The surface covered by the binder, on a bacterial SET domain-containing protein, took in a helical patch of mixed charge, a neighboring strand bearing a phenylalanine, and loops that included the acidic C-terminal end of the chain. The binder was a helical miniprotein of 90 residues.

Target sequence: MKTDKVVIKQSDIHGKGVFATRDFKAGEIILQWDKSVILSDVEFERLSDNEKQYVNFMEGVHVYMQEPEKYVNHSSNPNTIAKQFCDIATRDIKEGEEITSNYDEV

Starting binder sequence: NAALVERAREAFARLRRASGDGDAWERAAEEGVADPRLPDLLREAIRQVLERFQEWRRRPGGSDEPLILRLSIQELKPVIYDIKRAAEEQ

In silico complex, binder last:
Amino acid sequence: MKTDKVVIKQSDIHGKGVFATRDFKAGEIILQWDKSVILSDVEFERLSDNEKQYVNFMEGVHVYMQEPEKYVNHSSNPNTIAKQFCDIATRDIKEGEEITSNYDEV
Amino acid sequence: NAALVERAREAFARLRRASGDGDAWERAAEEGVADPRLPDLLREAIRQVLERFQEWRRRPGGSDEPLILRLSIQELKPVIYDIKRAAEEQ
């Protein structure tokens, strides 16, 4: 899925990536996650490791991530924070910049 | 209660910081399992992901250690969440 905010392209970090289609200011919501697929603990545990990489645990639920957010790459120095089922800019982001987040936080 | 949550968060942070180095991660996990100041729920969860990591390492041709370590971190997140929620309910 593509929005007017981002586009999926090949990434220099890993595989596909999510890229800004315009400038964003710190604090803007870049992506709001599609929460239509929520997995139980058992369903998550049964996934292959490859599929588990697309699941993000937040606010007590396992969200099976959809496009475009499923392709947001992990970075230890990200330009977004993942919270409240959103990727939110932590600094100004320029058009064309890859969107990244740190998914290891709770 | 707040001290318990802080100890759990610190143990989790040590594992996250070590996730770029499987030997360091294993040591941090072993220390967590052995730490009697941590909640039993967290110690058991760490033990389970440690056992899975050690089993994965024994497999011939294991090549994606960074992914396995990140998945181990992701599996601990629900446990940390539960500990934080329980402390908030007091």

Helix 4 of the binder supplied most of the interface, reaching target F44, D49 and K52 in the helical patch, N56 and F57 in the strand, and the tail from Y103 to V106. Binder helix 1 also met that tail. All structures and effects described here were computed, not measured. Each mutant was made from, and compared with, the best design so far, called the baseline.

The first mutant combined R52K in helix 3 with L67Q in helix 4. Binder R52 lay near the like-charged target K52, while L67 only grazed target Q53. The pair was predicted to strengthen binding and became the baseline. The new lysine, still near target K52, formed a salt bridge with target D49, and Q67 hydrogen-bonded to Q53. Either polar pairing could have supplied the gain.

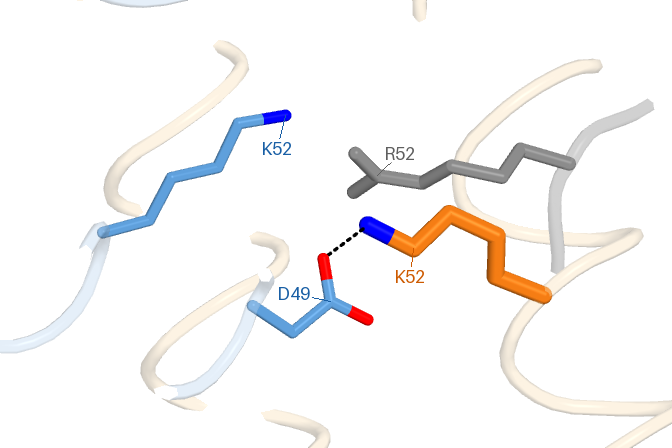
Binder mutation R52K beside target D49 and K52, with the old side chain in gray, the new one in orange and target residues in blue. Each close-up shows one of several predicted models, with close polar atoms joined by dashes; the text goes by what most predictions agree on, which may be fewer bonds.

K52F replaced the binder lysine paired with target D49, and I73V shortened a helix 4 side chain resting against target D104. Predicted binding was greatly reduced, and the binder could not be placed reliably. Loss of the salt bridge or of the packing may have been responsible, but the two were not separated.

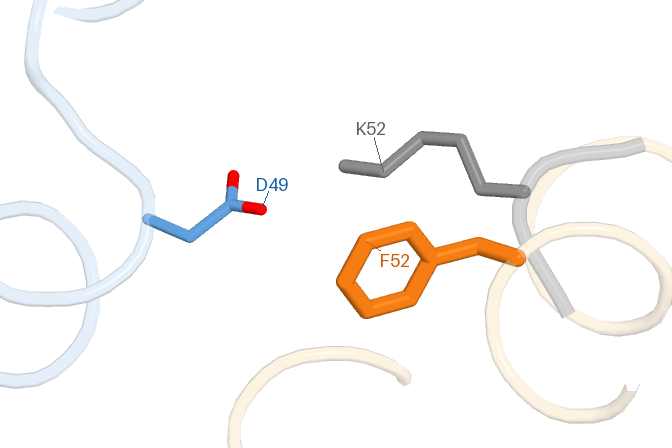
Binder mutation K52F beside target D49.

In helix 1, F12D put an aspartate in place of the ring that lay against target V106. The predicted effect was strongly negative. D12 kept no stable contact, the binder shifted, and the salt bridge from binder R16 to target E105 disappeared. A short carboxylate was probably a poor match for a hydrophobic valine next to acidic residues.

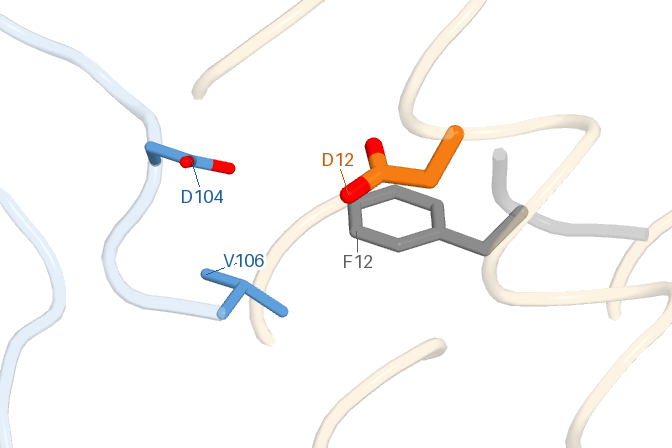
Binder mutation F12D with target D104 and V106.

P78A and Y81D altered two helix 4 residues that touched target F57, the tyrosine also covering target E59 and G60. Together they were expected to reduce affinity sharply. No dependable bound arrangement emerged. Exchanging an aromatic ring for a negative charge near E59 was a plausible cause, although the alanine may have contributed.

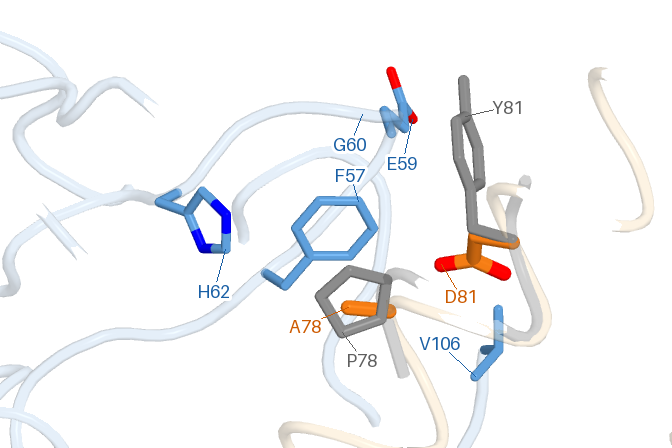
Binder mutations Y81D and P78A, laid onto the baseline pose, with target F57, E59, G60, H62 and V106.

P78F alone replaced the compact proline beside target F57 with an aromatic residue. It was predicted to be very harmful, and the position of the binder became uncertain. The larger ring may not have fitted, or the proline may have given helix 4 a local shape that suited the target.

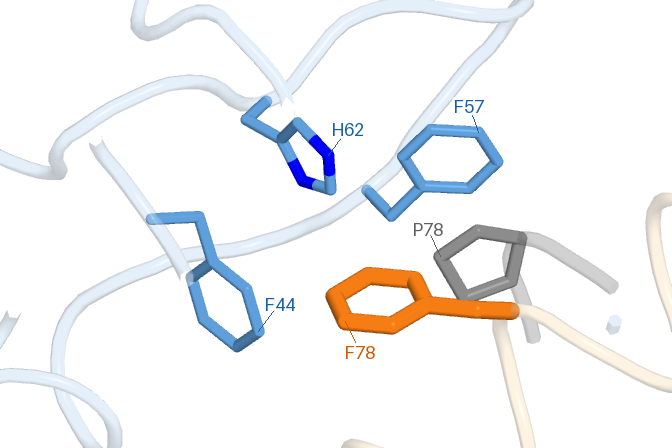
Binder mutation P78F with target F44, F57 and H62.

R16H changed the helix 1 arginine that lay along target D104 and formed a salt bridge with E105. The mutation was predicted to weaken binding severely, and it left no trustworthy complex to inspect. Histidine, shorter and mostly uncharged at neutral pH, probably could not pair with the acidic tail as arginine had.

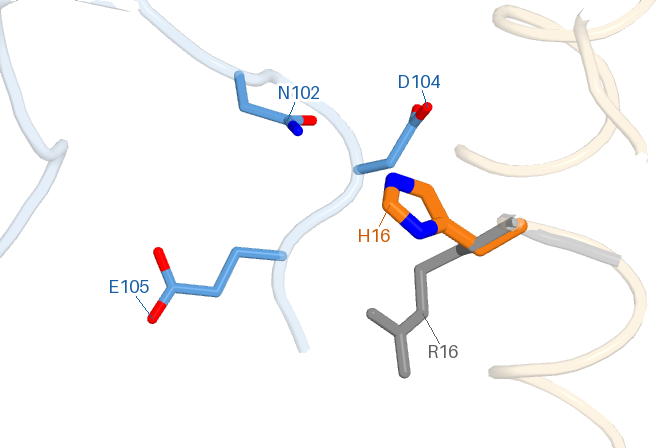
Binder mutation R16H near target N102, D104 and E105.

R16A cut the same arginine, the partner of target D104 and E105, back to a methyl group. Predicted binding was reduced. Alanine still touched D104, but the salt bridge was gone, as were hydrogen bonds from binder Q74 to D104 and from binder K77 to the target F57 backbone. The arginine thus appeared to help seat helix 4 as well.

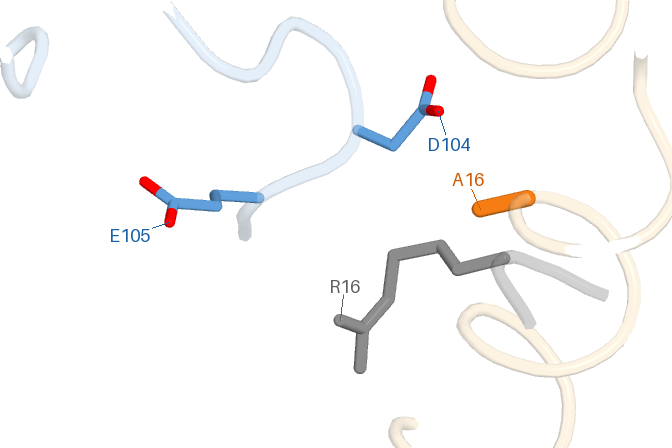
Binder mutation R16A with target D104 and E105.

With R16M, a long, uncharged side chain took the place of the arginine at target D104 and E105. This was expected to reduce affinity greatly. Methionine settled against target H74, Y103 and D104 without a salt bridge, while binder R70 and Q74 lost hydrogen bonds to H74 and the Y103 backbone, respectively. The added packing apparently could not substitute for the charge, which all three replacements had removed.

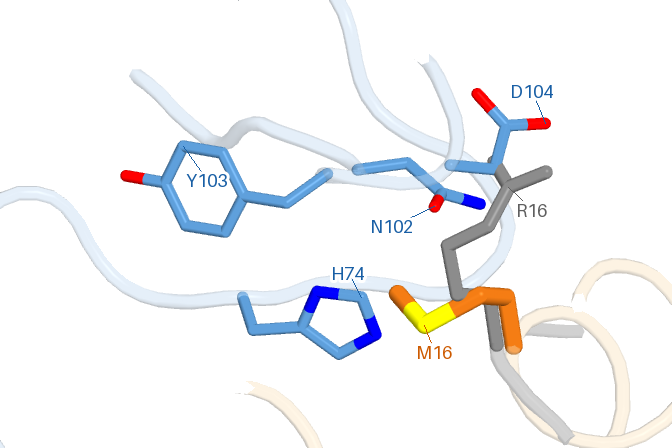
Binder mutation R16M, with the old binder laid onto the new pose, near target H74, N102, Y103 and D104.

Q74R replaced a helix 4 glutamine that hydrogen-bonded to target D104 and the backbone of Y103. The predicted effect was large and negative, with no well-defined binding mode. Although a positive charge might seem suited to D104, arginine was probably too long to reproduce the bonding geometry of the amide.

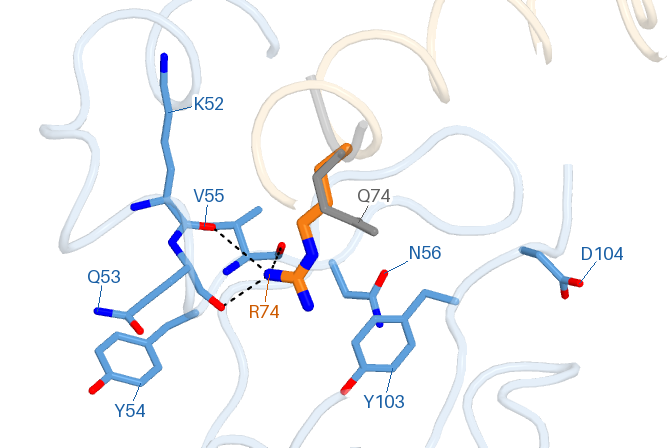
Binder mutation Q74R with target K52 through N56, Y103 and D104.

The next mutant joined F12V, at the contact with target V106, to R70Q, at a helix 4 arginine that lay against target H74 and hydrogen-bonded to it. The combination was predicted to weaken binding greatly. Its contacts could not be assigned with confidence. Both side chains were shorter and may have failed to reach their partners, but neither could be blamed alone.

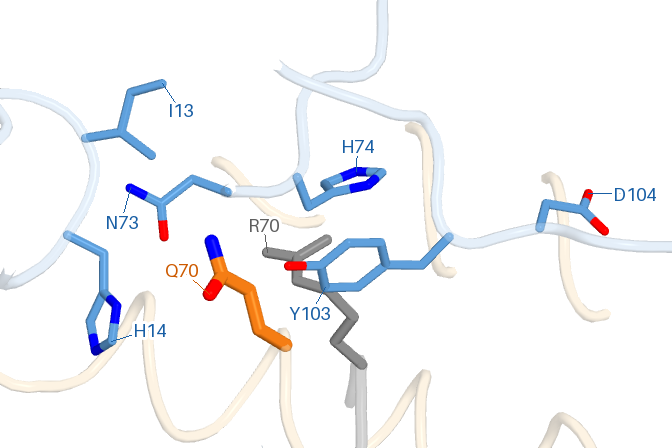
Binder mutation R70Q with target residues including H14, H74, Y103 and D104.

S63L introduced leucine at a binder loop position where serine had made no lasting contact with the target. It was expected to enhance affinity and was carried into the baseline. The leucine rested against target D49, suggesting that its greater reach extended the interface over the helical patch. Even a charged residue offers carbon atoms for such packing.

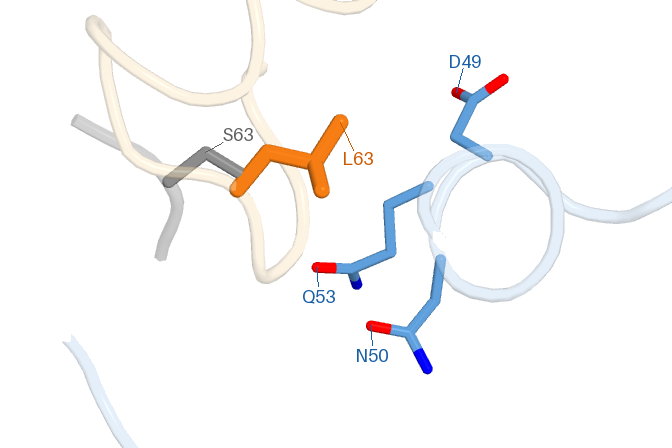
Binder mutation S63L beside target D49, N50 and Q53.

Q74L exchanged the glutamine bonded to target Y103 and D104 for a nonpolar residue of similar size. Predicted binding fell steeply, and no reliable placement was found. Leucine cannot form side-chain hydrogen bonds, so this result and Q74R together suggested that the site needed both polarity and a particular reach.

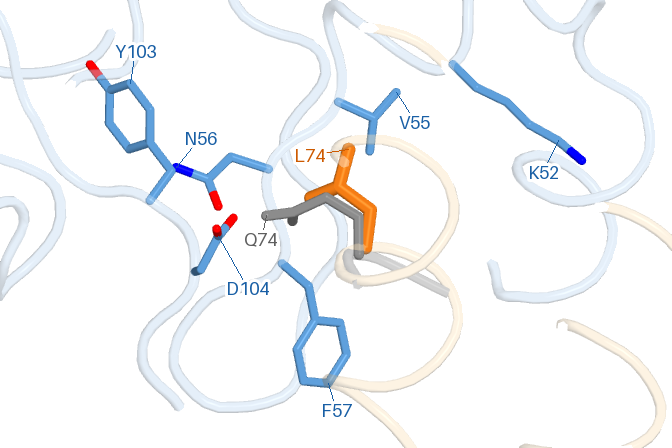
Binder mutation Q74L, laid onto the baseline pose, with target residues including N56, F57, Y103 and D104.

F12E, at the ring covering target V106, was paired with D64S, at a loop aspartate with no regular target partner. This mutant was predicted to be highly harmful to binding. E12 merely brushed target D104 and V106, and S64 scarcely reached target H14. Binder R16 and K52 lost their salt bridges, and L63 left target D49. The resemblance to F12D pointed to the acid at position 12, without excluding a role for D64S.

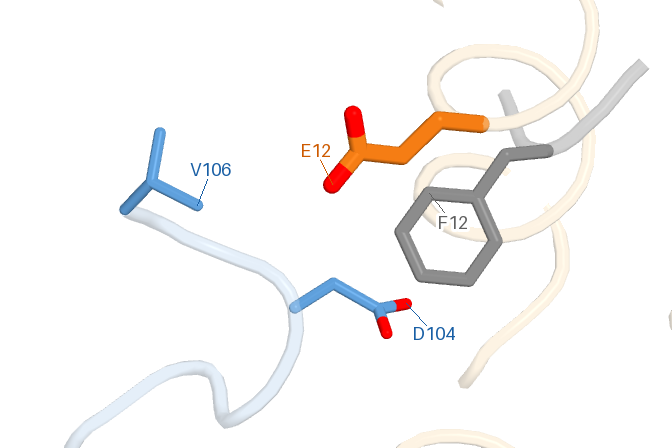
Binder mutation F12E with target D104 and V106.

R59N changed a binder loop arginine that had no persistent contact with the target. The predicted effect was negative. Asparagine made no stable contact either, so the interface contacts did not explain the result.

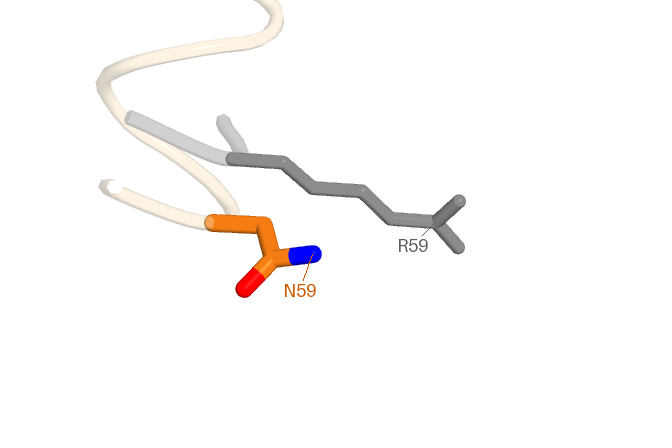
Binder mutation R59N, with no target residue close enough to be drawn.

F12N and P78I together replaced the binder residues lying against target V106 and F57, respectively. They were expected to reduce affinity. I78 touched target F44 and H62 as well as F57, but N12 only skimmed the tail. Despite new hydrogen bonds elsewhere, the salt bridges of binder R16 and K52 were lost, along with the bond from Q74 to the target Y103 backbone. These losses probably outweighed the gains, and the effect of I78 alone remained unknown.

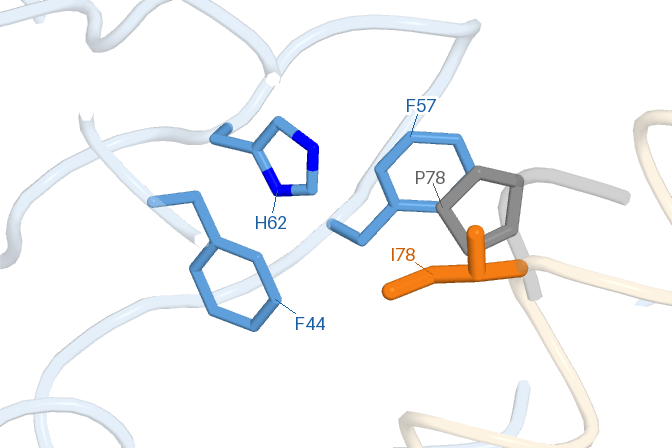
Binder mutation P78I with target F44, F57 and H62.

Q67N shortened a glutamine that, in this baseline, touched and hydrogen-bonded to target H14, while Y81A removed the ring spanning target F57, E59 and G60. Predicted binding was much reduced. N67 hardly reached H14, and A81 retained only F57. Both mutations gave up contacts, and either loss could have accounted for the decline.

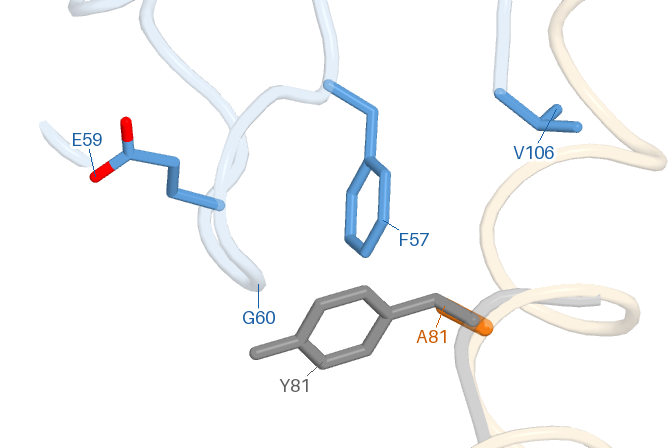
Binder mutation Y81A with target F57, E59, G60 and V106.

L71V placed a smaller, branched side chain in helix 4 where leucine had leaned on target K52. The mutation was predicted to be helpful and joined the baseline. Valine contacted both target K52 and Q53, binder I68 reached target D49, and binder Q74 traded its hydrogen bond to target D104 for one to the F57 backbone. The reduced bulk may have let the helix settle more favorably against the target.

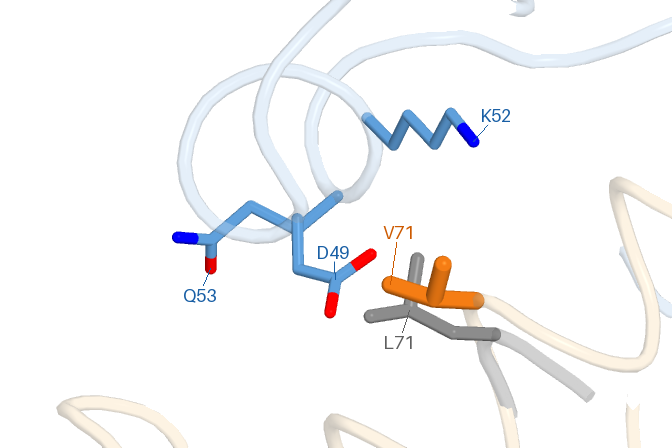
Binder mutation L71V beside target D49, K52 and Q53.

F12L substituted an aliphatic side chain for the aromatic one against target V106. It was predicted to weaken binding. Leucine preserved that contact, but binder R70 lost its hydrogen bond to target H74 and its salt bridge with D104, and binder K77 no longer touched D104. Hydrophobicity alone seemed insufficient, with the size or shape of the ring perhaps keeping nearby contacts aligned.

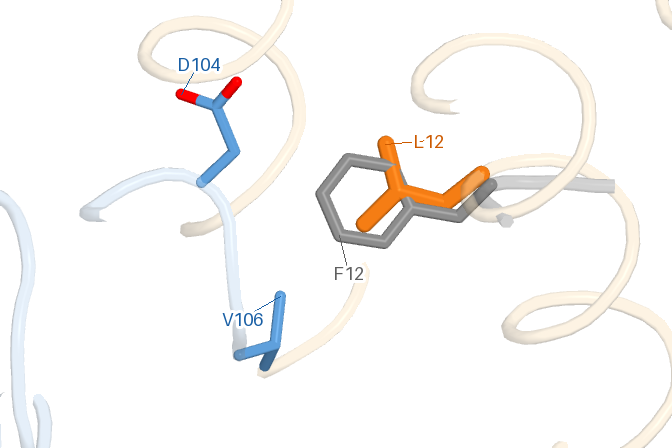
Binder mutation F12L with target D104 and V106.

The best design overall carried R52K, S63L, L67Q and L71V. Its predicted binding was greatly improved over that of the starting design, and its interface was modelled with confidence.

Final binder sequence: NAALVERAREAFARLRRASGDGDAWERAAEEGVADPRLPDLLREAIRQVLEKFQEWRRRPGGLDEPQILRVSIQELKPVIYDIKRAAEEQ

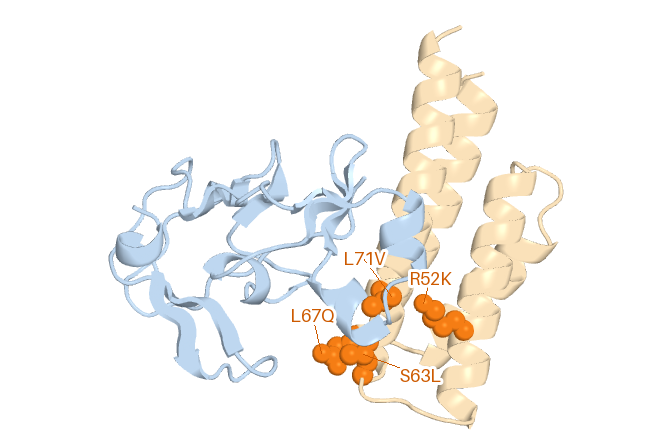
The whole final complex, with the target in pale blue, the binder in pale orange and side chains that differ from the start as orange spheres.

Taken together, the predictions favored a binder that held the target's tail with an aromatic F12 against V106 and a positively charged R16 beside D104 and E105. Along helix 4, they favored the amide of Q74, finally bonded to target N56 and the F57 and Y103 backbones, and a compact P78 against target F57. An aromatic Y81 over that same phenylalanine and a long, basic R70 at target H74 also appeared useful, although both were changed only in double mutants. Binder K77 bonded to the target backbone and binder E75 paired with target K52, but neither was varied.

The predicted gains arose around the target's helical patch, from leucine at binder position 63, valine at 71, and the jointly introduced lysine at 52 and glutamine at 67. The predictions argued against acidic or smaller residues at 12, loss of the charge at 16, a longer or nonpolar residue at 74, and a bulky ring at 78. They favored adding contacts near target D49 and Q53 while keeping the side chains that held the tail and strand.